Variants of a Nanobody Against a Shewanella DUF2531 Family Protein

The target, a DUF2531 family protein from Shewanella: MGNSLLKAGLWCFAIGLGLWGSPCLAERLRAPDFVPCGRDQLTSWQGEVFNYHRSETQLAFGVRTVDGTLEHLDIAYTLEQMRLNGGLFTLPDWKRLELSPGMLKPSVQVRVWRCDNAGAISFMIDWLE

The starting nanobody binder, numbered sequentially along its chain: QVQLVESGGGVVQPGRSLRLSCAASGFTFSDNFMGWYRQAPGKQRELVASIFRGTNSPYYADSVKGRFTISRDNSKNTMYLQMNSLKPEDTAVYYCAKLIPRGSVDDVDVWGQGTQVTVSS

The predicted pose of the binder on its target:
């Protein structure tokens, strides 16, 4: 019985609340404070970006993940969904990431956090220099 | 109804070129991730190249980088794969695909029928 219900690292206390830096949960997958859902609803992947497209309201790209899989994203976005190296993102930060408007620097990677809240899918995008 | 129809496959000698075409209908071609997959005998299907809009950073599998070029003509609702310097290991059925951009186990929404490419001397 216990093996099917055991979730390593889940049994500490820090489910919810702004305690995502909590020592119990940091060992597995630490959801950043800006991610608006719990671990059961969250997936993430990180890697190299291709097919990058950005307008003022649309963000689309593919990711070759570190595990060798390929993921594709095409969303309407707001700046509140963006992070830079885990920190705050502001409009001028696009110039740090892009060679020119809509052309991402080849060295930039991305971590995508996908939240599935009862079928309502949302994304947080962490740009990694 | 969404449809993808490939053409341009054939038998060629090593070092030669082929150009594959994928005619799309039933959706706005330019607003979607589109890709070319291939399946060699006894192998799993793999993404060879993909494109979104007129991006200058298309995806290419490492095995075809520098030899294959993906492009599109939005006025004809058609995607192309220019395959240069063909090698015997490029022998496969090539499929056009419309991709799902929200990440899942299955990233393909619609497959074409496939076109055979055979590279042999």
């Amino acid at each position: 019985m216990g093996n099917s219900l055991l979730k390593a690292g889940l049994w500490c206390f820090a489910i919810g609340l702004g305690l995502w830096g909590s020592p119990c949960l940091a060992e597995r997958l630490r959801a950043p404070d800006f991610v608006p859902c719990g671990r059961d609803q969250l997936t993430s992947w990180q890697g190299e970006v291709f097919n990058y497209h950005r307008s003022e309201t649309q963000l689309a790209f593919g990711v070759r993940t570190v595990d060798g899989t390929l993921e594709h994203l095409d969303i309407a976005y707001t700046l509140e969904q963006m992070r830079l190296n885990g920190g705050l993102f502001t409009l001028p930060d696009w110039k740090r990431l892009e060679l020119s408007p809509g052309m991402l620097k080849p060295s930039v990677q991305v971590r995508v956090w996908r939240c599935d809240n009862a079928g309502a899918i949302s994304f947080m995008i962490d740009w990694l220099e | 109804q969404v449809q993808l129809v490939e053409s341009g496959g054939g038998v060629v000698q090593p070092g030669r070129s082929l150009r594959l075409s994928c005619a799309a209908s039933g959706f706005t071609f330019s607003d979607n991730f589109m890709g070319w997959y291939r399946q060699a005998p006894g192998k799993q299907r793999e993404l060879v190249a993909s494109i979104f809009r007129g991006t200058n950073s298309p995806y290419y599998a490492d095995s075809v980088k520098g030899r294959f070029t993906i492009s599109r003509d939005n006025s004809k609702n058609t995607m192309y794969l220019q395959m240069n310097s063909l090698k015997p290991e490029d022998t496969a059925v090539y499929y056009c695909a419309k991709l799902i951009p929200r990440g899942s186990v299955d990233d393909v929404d619609v497959w074409g029928q496939g076109t055979q490419v055979t590279v042999s001397s």

Every structure and outcome here is a computer prediction of binding, and none is a measurement.

1. What happens with S57N, in the binder's CDR2 loop, where serine hydrogen-bonds to the backbone of target N51? The change is expected to enhance affinity, and this mutant becomes the parent sequence. Asparagine keeps the backbone-to-backbone bond with target N51, bonds to the backbone of target V49 and rests against target F50. Elsewhere, binder S104 gains a hydrogen bond to target E71, while binder T55 and P101 each lose one. The longer polar side chain probably helps by reaching more of this target strand.

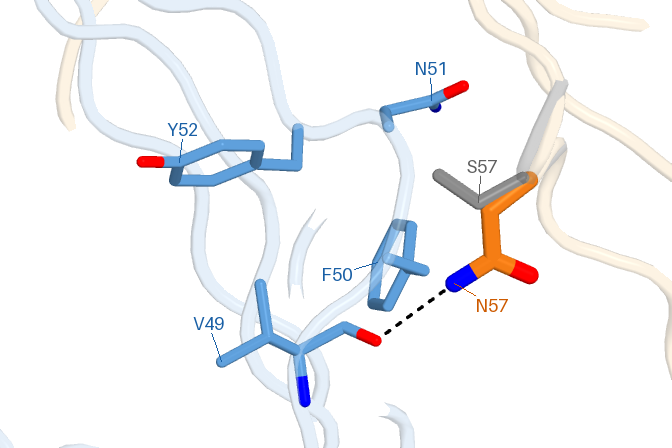
S57N beside target V49, F50, N51 and Y52, with the old side chain in gray, the new one in orange and target residues in blue. Each close-up shows one of several predicted models, with close polar atoms joined by dashes; only those that persist from model to model count as bonds in the text.

2. Binder F33, in CDR1, lies against target F61 and H72, so what does adding a hydroxyl through F33Y do? The modelled interface deteriorates, and F33 stays. Tyrosine still meets target H72 but loses target F61, and new hydrogen bonds from binder T55 and Y60 do not compensate. A polar tip may be poorly suited to this largely nonpolar spot.

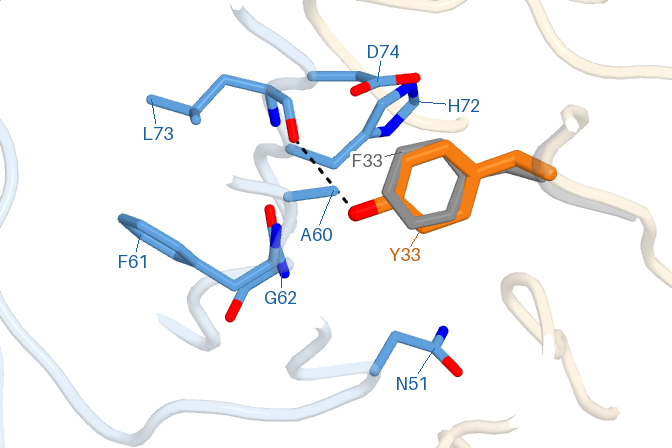
F33Y among target N51, A60, F61 and H72.

3. How does a larger ring, F33W, fare where the binder's phenylalanine touches target F61 and H72? Predicted affinity is about the same, and the parent sequence is kept. Tryptophan holds both contacts and adds target N51, but binder G103 and S104 lose their hydrogen bonds to target H72 and E71. The site seems to accept a bigger aromatic group, with the local gain perhaps offset in CDR3.

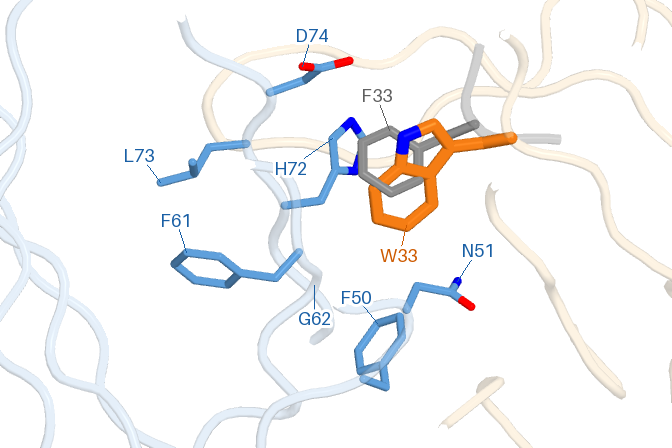
F33W with target N51, F61, H72 and their neighbours.

4. Binder N57 touches target F50 and bonds to the backbones of target V49 and N51. What if N57Y puts a ring there? The calculation disfavors this mutant, so asparagine remains. Tyrosine preserves the backbone pairing with target N51 and reaches target P106, but gives up the other two contacts, and binder F52 loses its bond to target N51. The ring is probably too large to lie along the strand as the amide does.

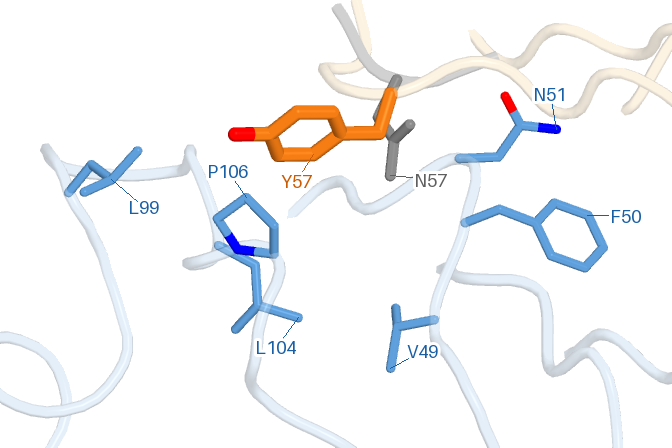
N57Y near target V49, F50, N51 and P106.

5. In the binder's CDR3, L99 leans on target H72. What follows from L99N, a polar replacement of similar size? It is expected to reduce affinity sharply and is set aside. The calculation finds no reliable placement for this mutant, so there are no new contacts to inspect. One possibility is that the position needs a nonpolar side chain, either to meet the histidine ring or to support the loop.

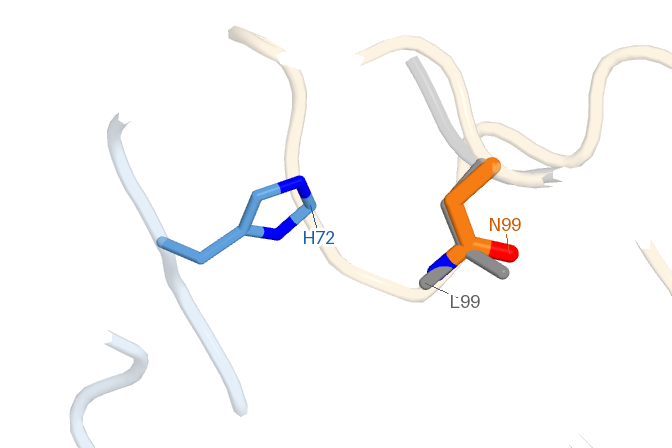
L99N next to target H72.

6. Binder S50, in CDR2, makes two hydrogen bonds with target N51. How does S50H, with a larger side chain that can also hydrogen-bond, compare? The modelled interface deteriorates greatly, and serine is retained. Histidine still bonds to target N51, adds a bond to target H72 and presses against target F50 and H72, while binder F33 loses touch with target F61. These contacts alone do not explain so large a drop, though the extra bulk may crowd the interface.

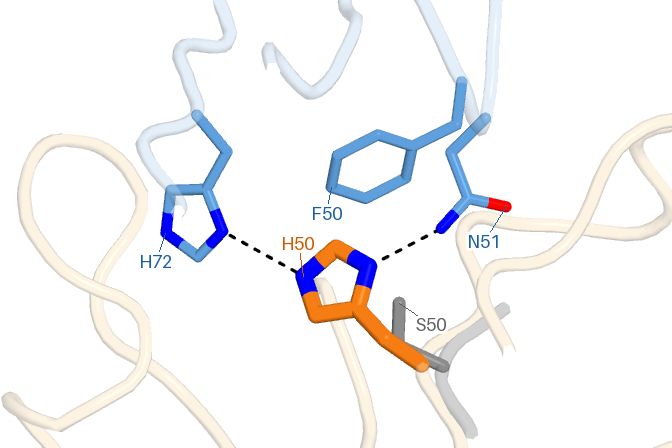
S50H with target F50, N51 and H72.

7. What about N57T, which puts a shorter polar residue where the binder's asparagine engages target V49, F50 and N51? It is strongly disfavored by the calculation, and the parent sequence stands. No dependable bound structure emerges. Shortness alone is an unlikely cause, since serine gives a modelled complex in the starting design. Threonine branches right beside the backbone, which may disturb the pairing with target N51.

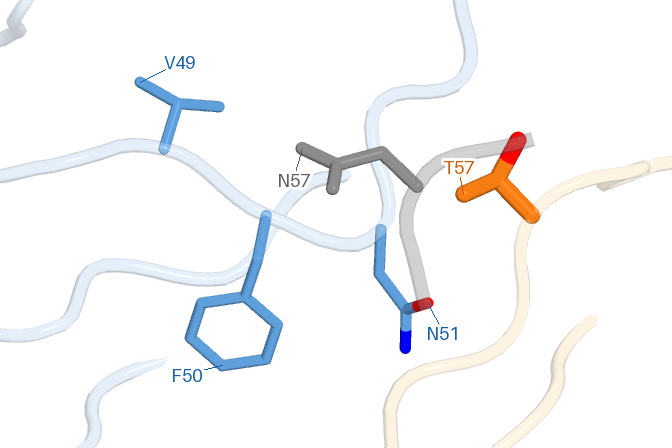
N57T alongside target V49, F50 and N51.

8. Suppose binder F33, in contact with target F61 and H72, stays hydrophobic but loses its ring: what does F33V give? Predicted affinity falls steeply, and the change is dropped. The mutant cannot be positioned on the target with any certainty. Given that tryptophan is tolerated, valine probably lacks the reach and broad, flat surface needed to span these target residues.

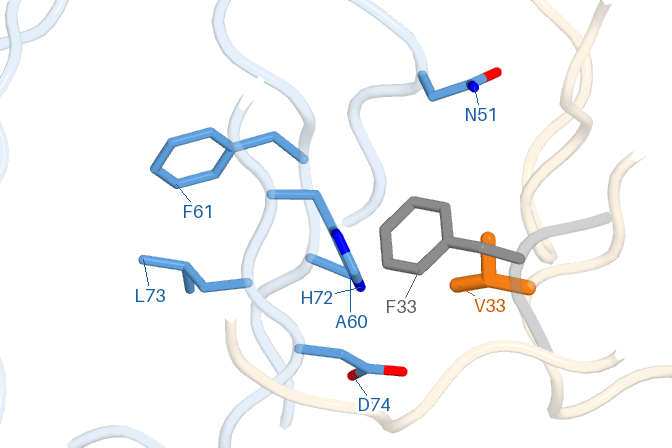
F33V amid target A60, F61, H72 and L73.

9. What comes of S50L, which offers a hydrocarbon side chain in place of the binder serine that bonds to target N51? A large loss of affinity is expected, so S50 stays. The bound arrangement is too uncertain to read. Leucine has no hydroxyl, but histidine fares badly even with hydrogen bonds intact, which suggests size as the shared difficulty.

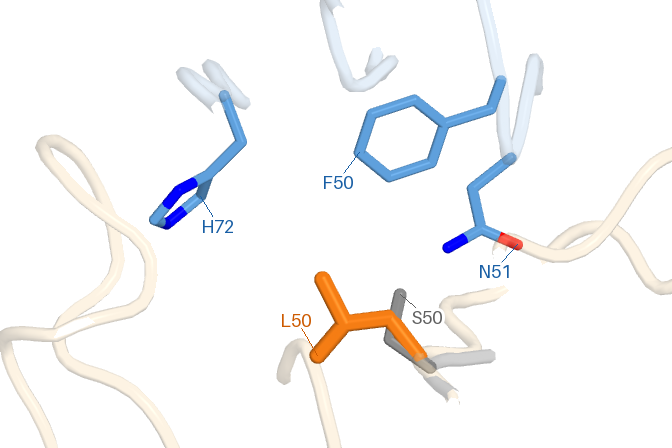
S50L beside target F50, N51 and H72.

10. Binder Y59, in CDR2, lies across target F50 and L70. How do these hydrophobic partners receive Y59I? The calculation heavily disfavors the mutant, and tyrosine is kept. With no trustworthy complex to examine, the reason can only be inferred: a short, branched side chain may be unable to bridge the two target residues as a long, flat ring does.

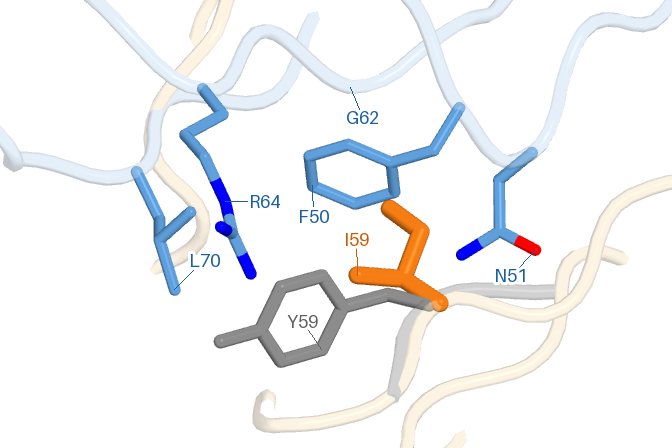
Y59I, overlaid on the parent's pose, with target F50, R64 and L70.

11. And if binder S50, the partner of target N51, becomes long, flexible and positively charged through S50R? This is expected to reduce affinity greatly, leaving the parent sequence unchanged. The calculation settles on no convincing binding geometry. Histidine, leucine and arginine differ widely in chemistry, yet all are much larger than serine, so lack of room is the simplest reading.

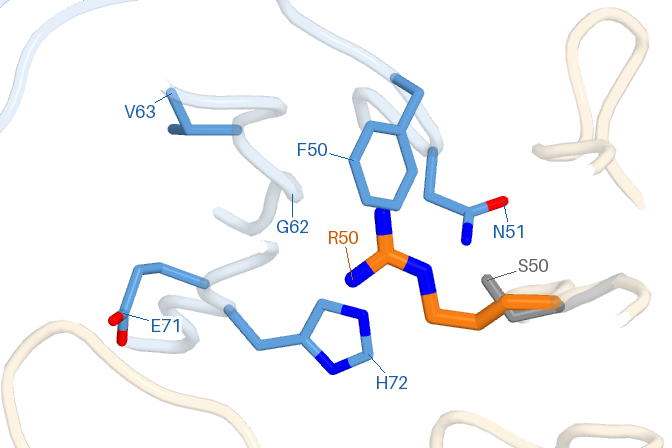
S50R, overlaid on the parent's pose, near target F50, N51, G62 and H72.

12. What does L99P do, placing a proline in CDR3 where the binder's leucine touches target H72? The modelled interface improves, and this mutant is the new parent sequence, carrying S57N as well. Proline maintains the contact with target H72, and binder V105 now rests against target E71. Unlike asparagine, proline keeps the position nonpolar, and its ring restricts the backbone, which may hold the loop in a shape that fits the target strand.

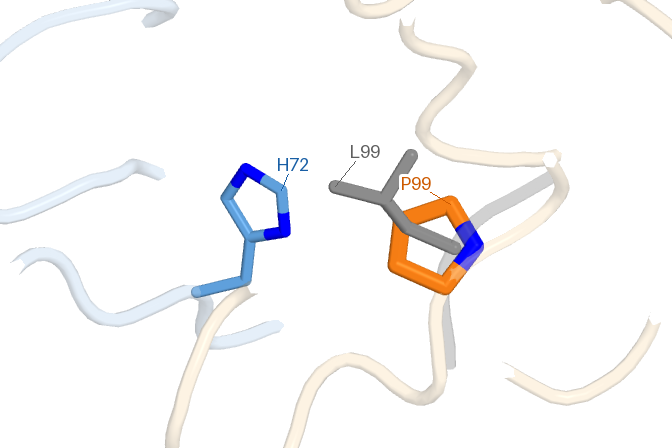
L99P next to target H72.

13. Nearby, binder P101 sits against target D74 and pairs with its backbone. What is the effect of exchanging this proline through P101I? The modelled interface deteriorates severely, so P101 remains. Isoleucine touches target H72, L73 and D74, but the backbone bond is gone. Binder G103, S104 and V105 also lose their hydrogen bonds to target H72, E71 and L70, respectively. Proline likely sets the loop shape that aligns this whole run of bonds.

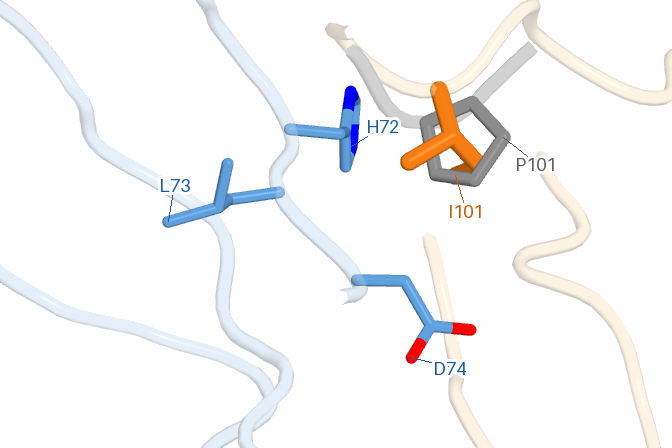
P101I along target H72, L73 and D74.

14. In the current parent sequence, binder F33 contacts target N51, A60, F61 and H72. How does the flexible amide of F33Q serve there? It is expected to reduce affinity by a wide margin and is not carried forward. No credible complex is obtained. Glutamine reaches farther than valine, yet both do much worse than the aromatic residues, which points to the ring itself as the important feature.

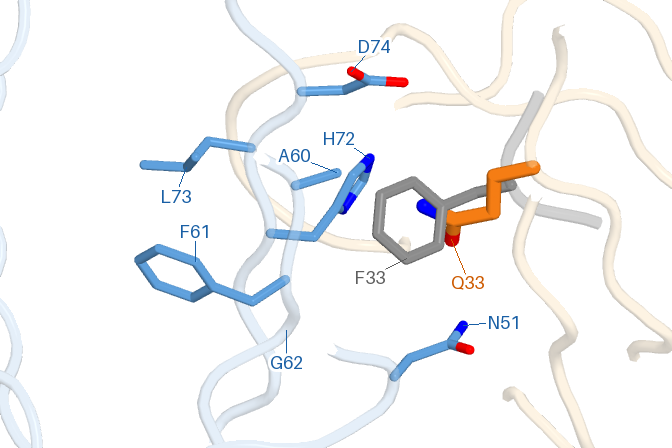
F33Q among target N51, A60, F61 and H72.

15. Binder I100, in CDR3, has no consistent contact with the target, so what results from trimming it with I100A? The change is favored by the calculation and joins the parent sequence. Alanine only grazes target H72, and the gains appear elsewhere: binder R102 meets target L73, binder N56 meets target M103, and binder N57 bonds to the backbone of target Y52. The effect is probably indirect, with reduced bulk between two prolines letting the loops settle against the target.

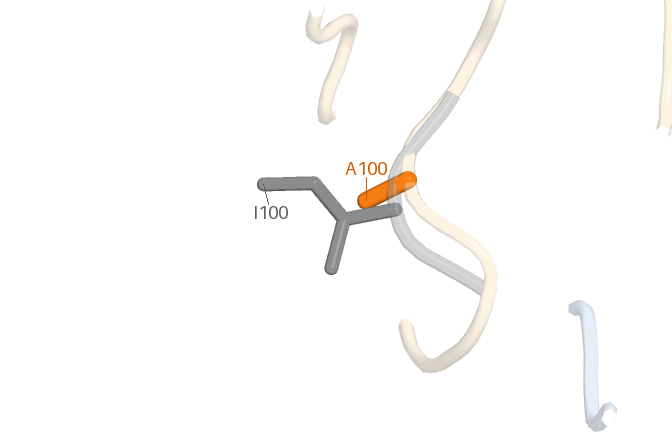
I100A, with no target residue near enough to be drawn.

The best design of the series combines S57N, L99P and I100A, and its predicted binding is far better than that of the starting nanobody. Its sequence is: QVQLVESGGGVVQPGRSLRLSCAASGFTFSDNFMGWYRQAPGKQRELVASIFRGTNNPYYADSVKGRFTISRDNSKNTMYLQMNSLKPEDTAVYYCAKPAPRGSVDDVDVWGQGTQVTVSS

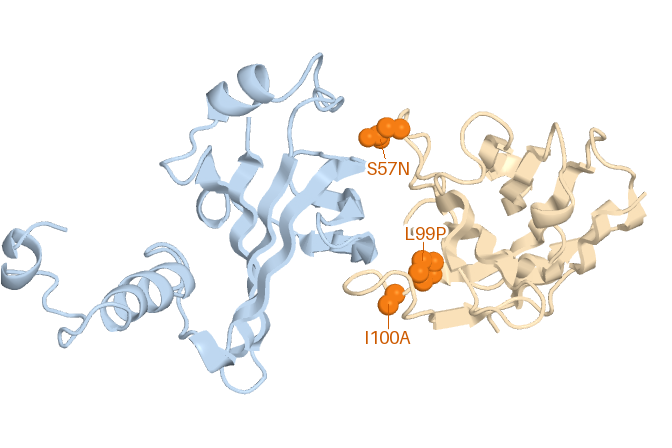
The whole final complex, with the target in pale blue, the binder in pale orange and the side chains changed by S57N, L99P and I100A as orange spheres.

What, then, does this target want from a binder? The predictions favor backbone pairing along two stretches of its surface. In the confidently modelled final complex, binder N57 pairs with target N51, while binder P101, G103 and V105 pair with target D74, H72 and L70. Proline at binder positions 99 and 101, with a small alanine between them, appears to support that second stretch.

Around these bonds, the predictions favor aromatic side chains. Binder position 33 does best with phenylalanine or tryptophan against target F61 and H72, and position 59 prefers tyrosine to isoleucine over target F50 and L70. Near target N51, compact polar residues are preferred: serine at binder position 50 and asparagine at 57. Binder F52, R102 and D62 also make contacts, the last a salt bridge with target R64, but no mutant tests their importance.

The predictions argue against bulk at binder position 50, threonine or tyrosine at 57, a hydroxyl or loss of the ring at 33, asparagine at 99 and isoleucine at 101. They favor preserving the fit of the loops over simply adding side-chain contacts.